The target, an acyl-ACP–UDP-N-acetylglucosamine O-acyltransferase from Planctomycetales, shown here as what may be one domain: MATYIADSAVVDPRAEIAEDVHIGPFCVIGPHVTIGRGTRLENSVTVMGHVTIGEENHLFPHTVIGGHPGS
The binder at the outset, a 93-residue minibinder: GELLSAEEAKKKIKEIFKKNYGKEPKVKIEKEENGFYIVIEESENGEPAEFFLKKPKEGKSNFIKMYLDEEEGRYLIIEAKNDKLIVELKRED

This is the structural model for those sequences.
């Protein structure tokens, strides 16, 4: 399966997005993020900071990971 | 790293956040057949980190790794291995 990135998602070109990844509407992905094969991000997920997400994980709507003090 | 049950991992995450940020988050971890459902909420009304960390294929591990302090090289890793979790705060040398 090929990687899908919704038109409304903002994905920094420096982010490393593997194959078969699904990035839903209104997601925001920062420049120092790596997302492994098969991982699915639902709508409005924010991943910022220095974060590596492994394979075939599922991030639910409105999840925020990294980038801010406290998480 | 030390392999933890869901309850042990929950306690470990709370301990790490309290030590590093001065307050204890609300944490929910449910072990399911194909992985772990994890919710970490740092504020009463804030948006949670809510995710499913899938159990890896044989001989592999799966994880979420995030840097808490880039200058010191400190990072949190939450890793699924077998039917257990590894939760560690580590420092790169």
């Amino acid at each position: 399966m090929a990687t899908y990135i919704a038109d409304s998602a903002v994905v920094d070109p420096r982010a490393e997005i593997a194959e078969d990844v699904h990035i839903g509407p209104f997601c925001v992905i920062g420049p120092h993020v790596t997302i492994g094969r098969g991982t699915r991000l639902e709508n409005s997920v924010t991943v910022m900071g220095h974060v590596t997400i492994g394979e075939e994980n599922h991030l639910f709507p409105h999840t925020v990971i990294g980038g801010h003090p406290g998480s | 790293g030390e392999l933890l049950s869901a309850e042990e991992a929950k306690k470990k995450i709370k301990e790490i956040f309290k030590k590093n940020y001065g307050k204890e988050p609300k944490v929910k971890i449910e072990k399911e057949e194909n992985g772990f459902y994890i919710v970490i909420e740092e504020s009463e009304n804030g948006e949670p980190a809510e995710f499913f960390l899938k159990k890896p294929k044989e001989g592999k591990s799966n994880f979420i790794k995030m840097y808490l302090d880039e200058e010191e090289g400190r990072y949190l890793i939450i890793e699924a291995k077998n039917d257990k979790l590894i939760v560690e705060l580590k420092r790169e040398d």

The enzyme belongs to the pathway that makes lipid A, the membrane anchor of lipopolysaccharide. The binder sits against the stretch of target from H50 to S71. H50, V51, T52 and I53 lie in a strand, and most of the rest is loop. The surface is mixed: greasy patches at L59, F60, V64 and I65, acidic side chains at E55 and E56, histidines at H50, H58, H62 and H68, and several glycines.

The binder meets this surface mainly with strands 4 and 5. In strand 4, E50 and F52 pair backbone to backbone with the target's F60 and H58, F51 lies against L59, and K54 reaches E56. In strand 5, F63, K65 and Y67 pair with G54, T52 and H50, while N62 bonds to E55 and N57.

Everything here is computed, not measured: the structures are models, and each effect comes from comparing how a structure prediction model scores the interface before and after a change. Each round starts from the working design, meaning the best version so far.

**Round 1: position 67**

What happens with Y to S at position 67, near the end of strand 5? The tyrosine pairs its backbone with the target's H50 and rests its side chain on the same residue.

The mutant comes out behind in the prediction, so the tyrosine stays. S67 still pairs with H50 and touches it, and the binder's M66 picks up contact with the target's I65. However, the binder's E70 no longer rests on H50, and that loss may be part of the cost.

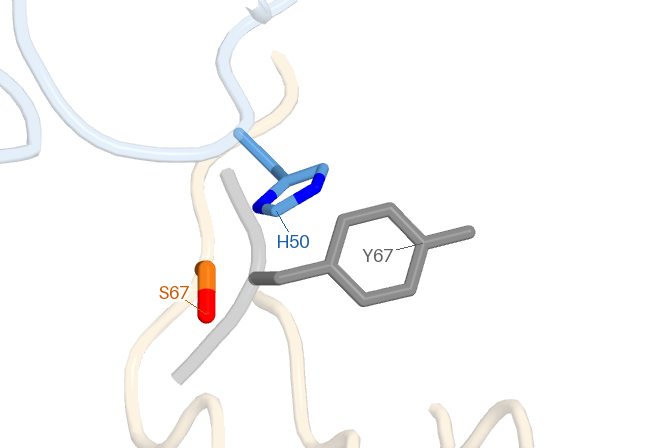
Y67S on the binder, with the old side chain gray, the new one orange and the target's H50 blue. Each close-up shows one of several predicted models, with close polar atoms joined by dashes; the text goes by what most predictions agree on, which may be fewer bonds.

**Round 2: position 54**

Can the charge at position 54 be reversed, K to E? In strand 4, K54 lies along the target's E56 and forms a salt bridge with it, while its backbone hydrogen-bonds to N57.

Computed binding goes down sharply, and the mutation is dropped. The model no longer places residue 54 with any confidence, so there are no new contacts to read. The likely reason is charge: a glutamate here would face the target's own glutamate, and like charges repel.

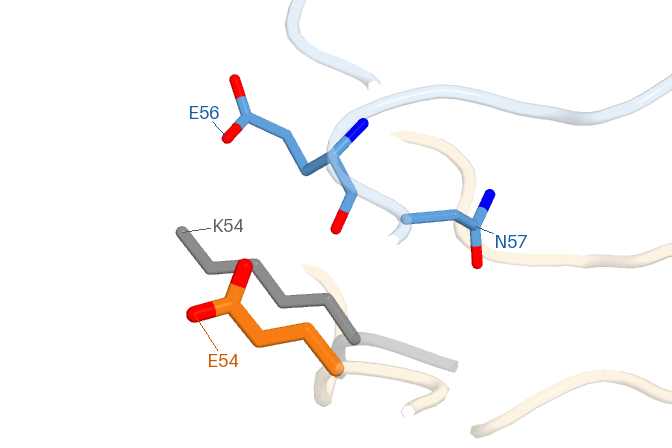
K54E on the binder, shown with the target's E56 and N57.

**Round 3: position 54 again**

If charge matters, does another positive side chain serve as well? This round makes K to R at position 54, where the lysine has its salt bridge to E56 and its backbone bond to N57.

The arginine version is expected to be a weaker binder, though the drop is smaller than with glutamate, and the lysine is kept. R54 still lies against E56 and its side chain hydrogen-bonds to that residue's backbone, but the salt bridge and the bond to N57 are gone. Elsewhere, the binder's K60 gains a salt bridge with E55. Arginine is bulkier than lysine and spreads its charge over a wider group, which may suit this spot less well.

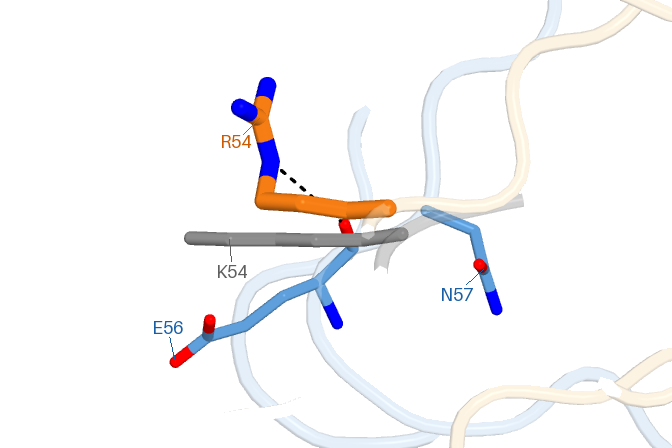
K54R on the binder, shown with the target's E56 and N57.

**Round 4: position 63**

What does F to L do at position 63? This strand 5 phenylalanine rests on the target's T52 and pairs its backbone with G54.

The leucine version comes out ahead in the prediction and becomes the working design. L63 keeps both of those contacts, and the binder's M66 now touches I65. A smaller greasy side chain may simply fit better here, although the contacts at 63 itself look the same.

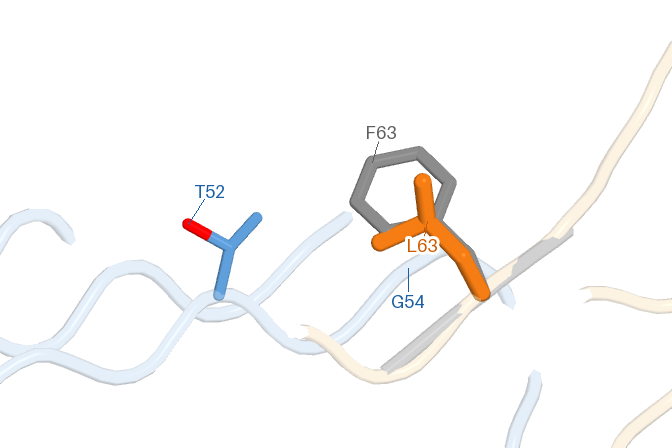
F63L on the binder, shown with the target's T52 and G54.

**Round 5: positions 23 and 66**

Two mutations arrive together: K to R at position 23 and M to L at position 66. K23 sits in a loop with no lasting contact to the target. M66, in strand 5, lies against I65.

The pair is expected to be a much weaker binder, and neither mutation is carried forward. R23 still touches nothing steadily, while L66 shifts from I65 to the target's G66. Losing the contact with I65 could explain the fall, but the two changes were not tested apart.

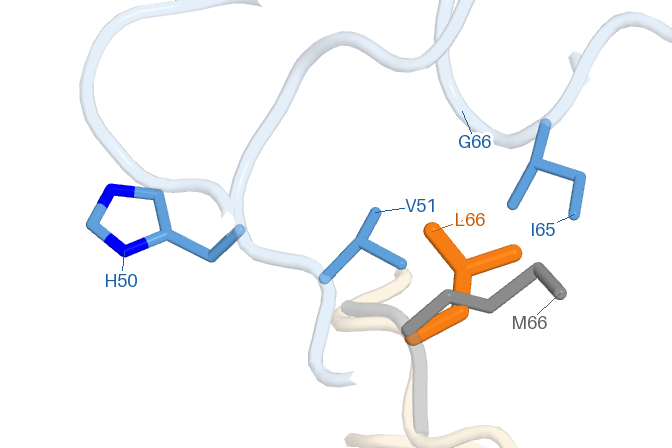
M66L on the binder, shown with the target's H50, V51, I65 and G66.

**Round 6: positions 50 and 65**

How do two shorter side chains fare, E to D at position 50 and K to N at position 65? E50, in strand 4, pairs with F60, rests on its ring and makes a backbone hydrogen bond to T63. K65, in strand 5, pairs with T52 and lies against it.

Computed binding drops a long way, and the working design stands. D50 keeps every contact listed for E50. N65 instead touches V51 and reaches T52's backbone with its side chain, so the backbone pairing there is lost, as is the pairing between the binder's Y67 and H50. This loosening of strand 5 is a plausible cause, though the pair cannot be separated.

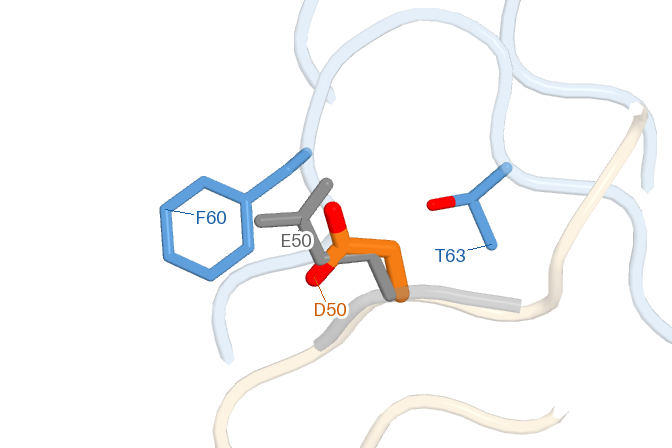
E50D on the binder, shown with the target's F60 and T63.

**Round 7: positions 42 and 48**

What follows from E to Q at position 42 together with P to L at position 48? E42, in strand 3, has no lasting target contact. P48, in strand 4, pairs its backbone with V64.

The double mutant is expected to be a stronger binder, and both mutations are carried forward. Yet the listed contacts do not change: Q42 still touches nothing steadily, and L48 pairs with V64 just as the proline does. The contacts therefore don't explain the gain, and this round can't say which mutation brings it.

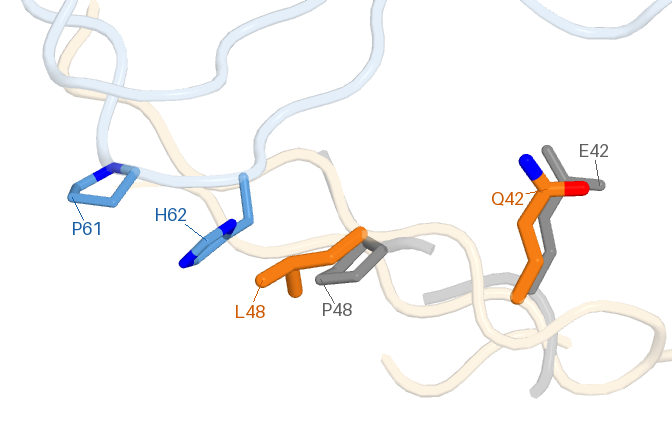
P48L and E42Q on the binder, shown with the target's P61 and H62.

**Round 8: positions 51 and 71**

Can strand 4 accept F to R at position 51, made alongside E to N at position 71? F51 lies against the target's L59, while E71 is a loop residue without a steady contact.

It comes out far behind in the prediction, and both mutations are dropped. The model gives no trustworthy placement for either new residue. Swapping a greasy ring for a charged side chain beside L59 is the likelier source of trouble, since E71 had no contact to lose, but the two were changed together.

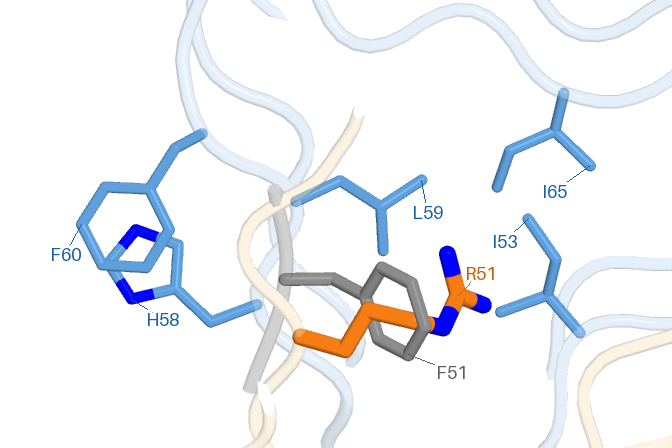
F51R on the binder, shown with the target's I53, H58, L59, F60 and I65.

**Round 9: positions 42 and 63**

What if two earlier changes are undone, with Q to E at position 42 and L to F at position 63? Q42 has no lasting contact, and L63 rests on T52 and pairs with G54.

Computed binding goes down, and the working design keeps Q42 and L63. F63 holds both contacts and adds a backbone hydrogen bond to N57, but its neighbor N62 stops touching G54. The result agrees with round 4, where leucine also does better than phenylalanine, and the larger ring may crowd this spot. How much Q42E contributes is unknown.

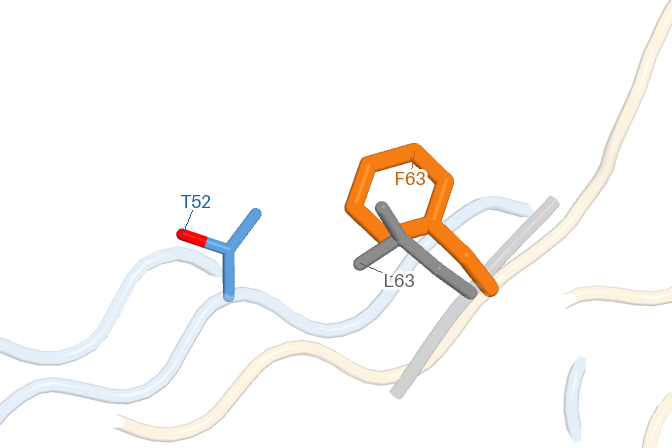
L63F on the binder, shown with the target's T52.

**Round 10: positions 47 and 67**

Y to S at position 67 returns, now paired with E to R at position 47. Does the company matter? E47, in strand 4, lies against V64, and in the current working design Y67 rests on the target's G66.

This time the prediction favors the mutant, which becomes the working design. R47 touches V64 and H68, and its side chain hydrogen-bonds to H68 and to the backbone of G66. S67 pairs with H50, and the binder's E70 now touches G49. These added contacts may help, but the round doesn't show which mutation deserves the credit.

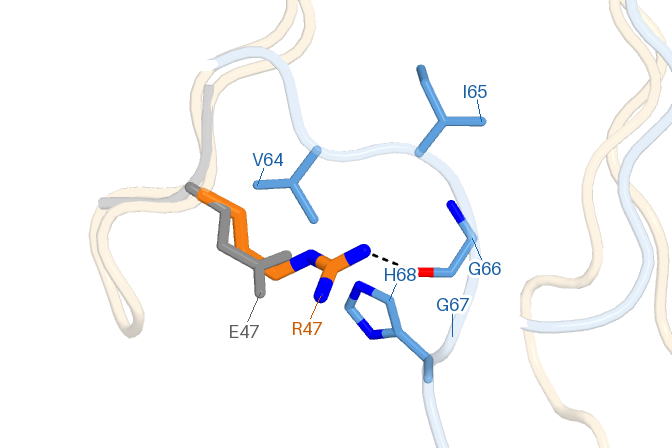
E47R on the binder, shown with the target's V64, I65, G66, G67 and H68.

**Round 11: position 48**

What does position 48 do on its own? This round makes L to P there, reversing half of round 7. L48 pairs its backbone with V64.

The proline version is expected to be a weaker binder, so leucine stays. P48 keeps the pairing with V64, but the effects show up nearby: R47 loses its bond to G66's backbone, and E70 no longer touches G49. Proline's rigid ring may disturb its surroundings. With only one residue changed, leucine's advantage at 48 is clear in the prediction.

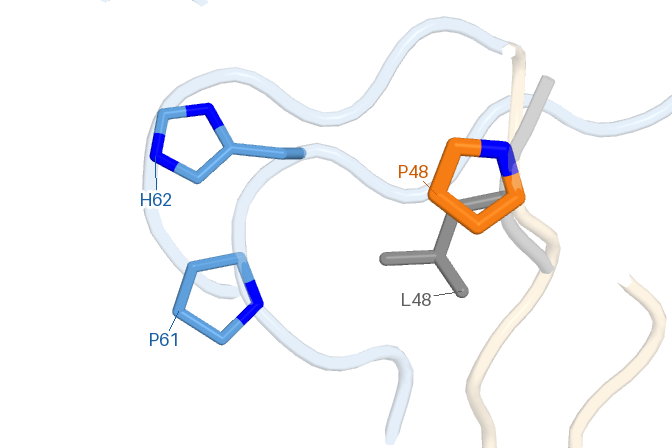
L48P on the binder, shown with the target's P61 and H62.

**Round 12: positions 50 and 54**

How does strand 4 take E to K at position 50 with K to Y at position 54? E50 pairs with F60, rests on it and bonds to T63 through its backbone. K54 has its salt bridge to E56 and its backbone bond to N57.

Computed binding falls steeply, and neither mutation is kept. K50 retains all of E50's contacts. Y54 still lies against E56 and bonds to N57, but an uncharged tyrosine can't form the salt bridge. That fits the earlier rounds at 54, though the charge reversal at 50 may also do harm.

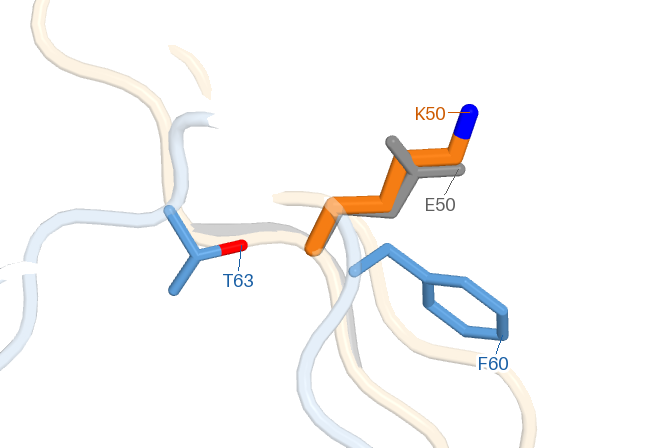
E50K on the binder, shown with the target's F60 and T63.

**Round 13: positions 47 and 75**

Will aromatic residues do, with R to Y at position 47 and Y to F at position 75? R47 touches V64 and H68 and bonds to H68 and to G66's backbone. Y75, in strand 6, rests on H50.

The prediction puts the mutant level with the working design, which stays as it is. Y47 lies against V64 and bonds to its backbone, giving up H68 and G66. F75 still rests on H50, perhaps because it keeps the aromatic ring, and S67 adds a side-chain bond to H50's backbone.

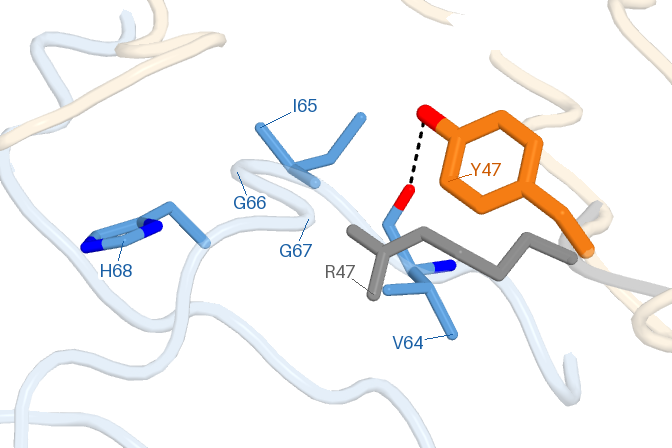
R47Y on the binder, shown with the target's V64, I65, G66, G67 and H68.

**Round 14: positions 63 and 71**

Does position 63 need a greasy side chain? The mutations are L to Q at position 63 and E to G at position 71. L63 rests on T52 and pairs with G54, and E71 has no steady contact.

Computed binding hardly moves, and the working design is kept. Q63 holds the pairing with G54 but leaves T52, while S67 gains contact with H50 and a side-chain bond to its backbone. Those gains may offset the loss.

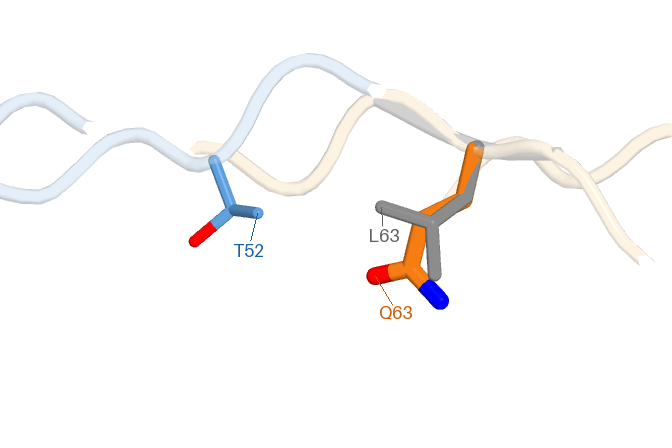
L63Q on the binder, shown with the target's T52.

**Round 15: position 47**

How much do R47's contacts count? R to D at position 47 puts them to the test, since the arginine touches V64 and H68 and bonds to H68 and to G66's backbone.

The aspartate version is expected to bind about as well, and the arginine stays. D47 makes no steady contact at all, so a whole set of interactions disappears with little effect on the prediction. The contacts don't explain why; they may simply add little at this position.

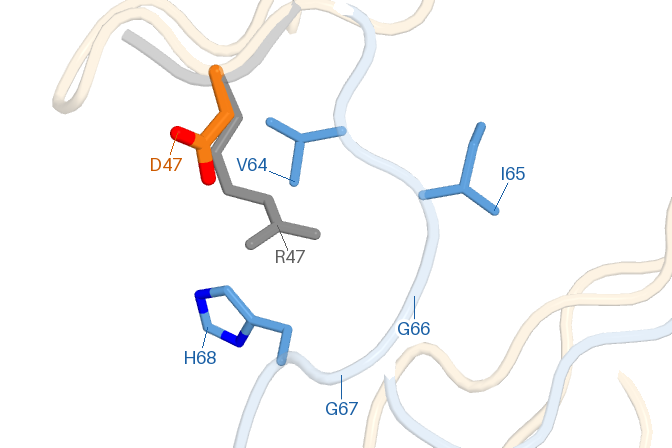
R47D on the binder, shown with the target's V64, I65, G66, G67 and H68.

**Round 16: positions 62 and 65**

What happens in strand 5 with N to Q at position 62 and K to E at position 65? N62 touches G54, and its side chain bonds to N57 and to the backbone of E55. K65 pairs with T52.

The double mutant comes out far behind in the prediction and is dropped. Q62 still bonds to E55's backbone and lies against that residue, but it loses G54 and N57. E65 keeps its pairing with T52. The longer glutamine may fit less neatly, yet the reversed charge at 65 could matter as well.

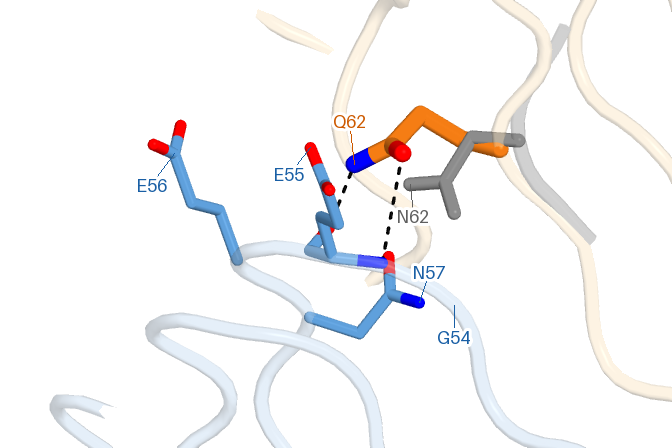
N62Q on the binder, shown with the target's G54, E55, E56 and N57.

**Round 17: position 52**

Can F to P be tolerated at position 52, in the middle of strand 4? F52 pairs its backbone with H58 and rests its ring on F60.

Computed binding drops heavily, and the phenylalanine stays. The model can't place P52 confidently. Proline is a poor fit for a paired strand and has no aromatic ring to offer F60, so it probably gives up both of F52's roles.

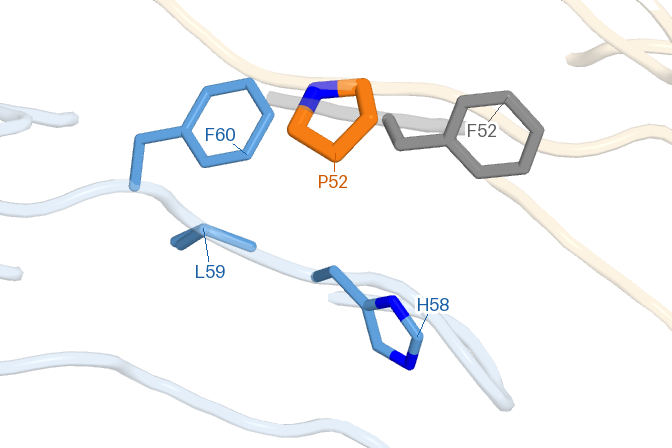
F52P on the binder, shown with the target's H58, L59 and F60.

**The overall best**

The best design is the one from round 10. It differs from the start by E42Q, E47R, P48L, F63L and Y67S, and is expected to be a much stronger binder: GELLSAEEAKKKIKEIFKKNYGKEPKVKIEKEENGFYIVIEQSENGRLAEFFLKKPKEGKSNLIKMSLDEEEGRYLIIEAKNDKLIVELKRED

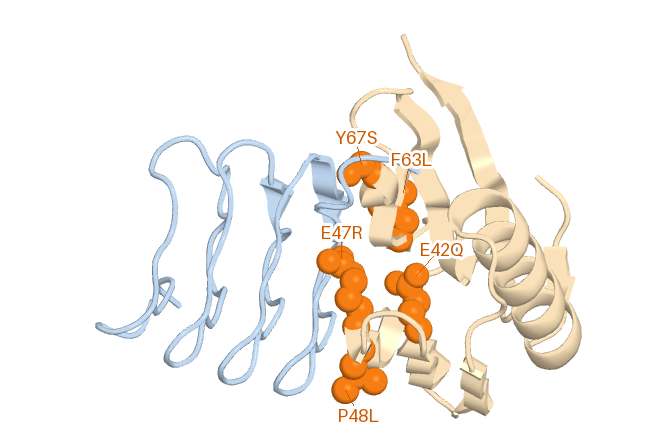
The whole final complex, with the target pale blue, the binder pale orange and the side chains that differ from the start as orange spheres.

**What this target wants from a binder**

The predictions favor two binder strands paired along the target, with side chains matched to each patch. In strand 4, F52 appears to need its aromatic ring and a backbone that can pair, and proline there is costly. F51 most likely needs to stay greasy against L59, though arginine was tried only alongside a second mutation. Position 54 wants lysine facing E56: glutamate does great harm, arginine does less, and tyrosine fails in a pair. Glutamate at 50 looks worth keeping, but both of its replacements came with other changes.

In strand 5, leucine is favored over phenylalanine at 63, and glutamine holds level there when paired with E71G. N62, K65 and M66 are best left alone, with the caution that each was tested only in combination. At 48, leucine beats proline.

Position 47 is forgiving: arginine and aspartate come out level, and so does tyrosine alongside Y75F. A long list of contacts is therefore no guarantee of a predicted gain. Serine at 67 depends on its setting, falling behind alone in the starting design but forming part of a favored pair later. The main things to avoid are negative charge facing E56, proline in the middle of strand 4 and, more tentatively, charge beside L59.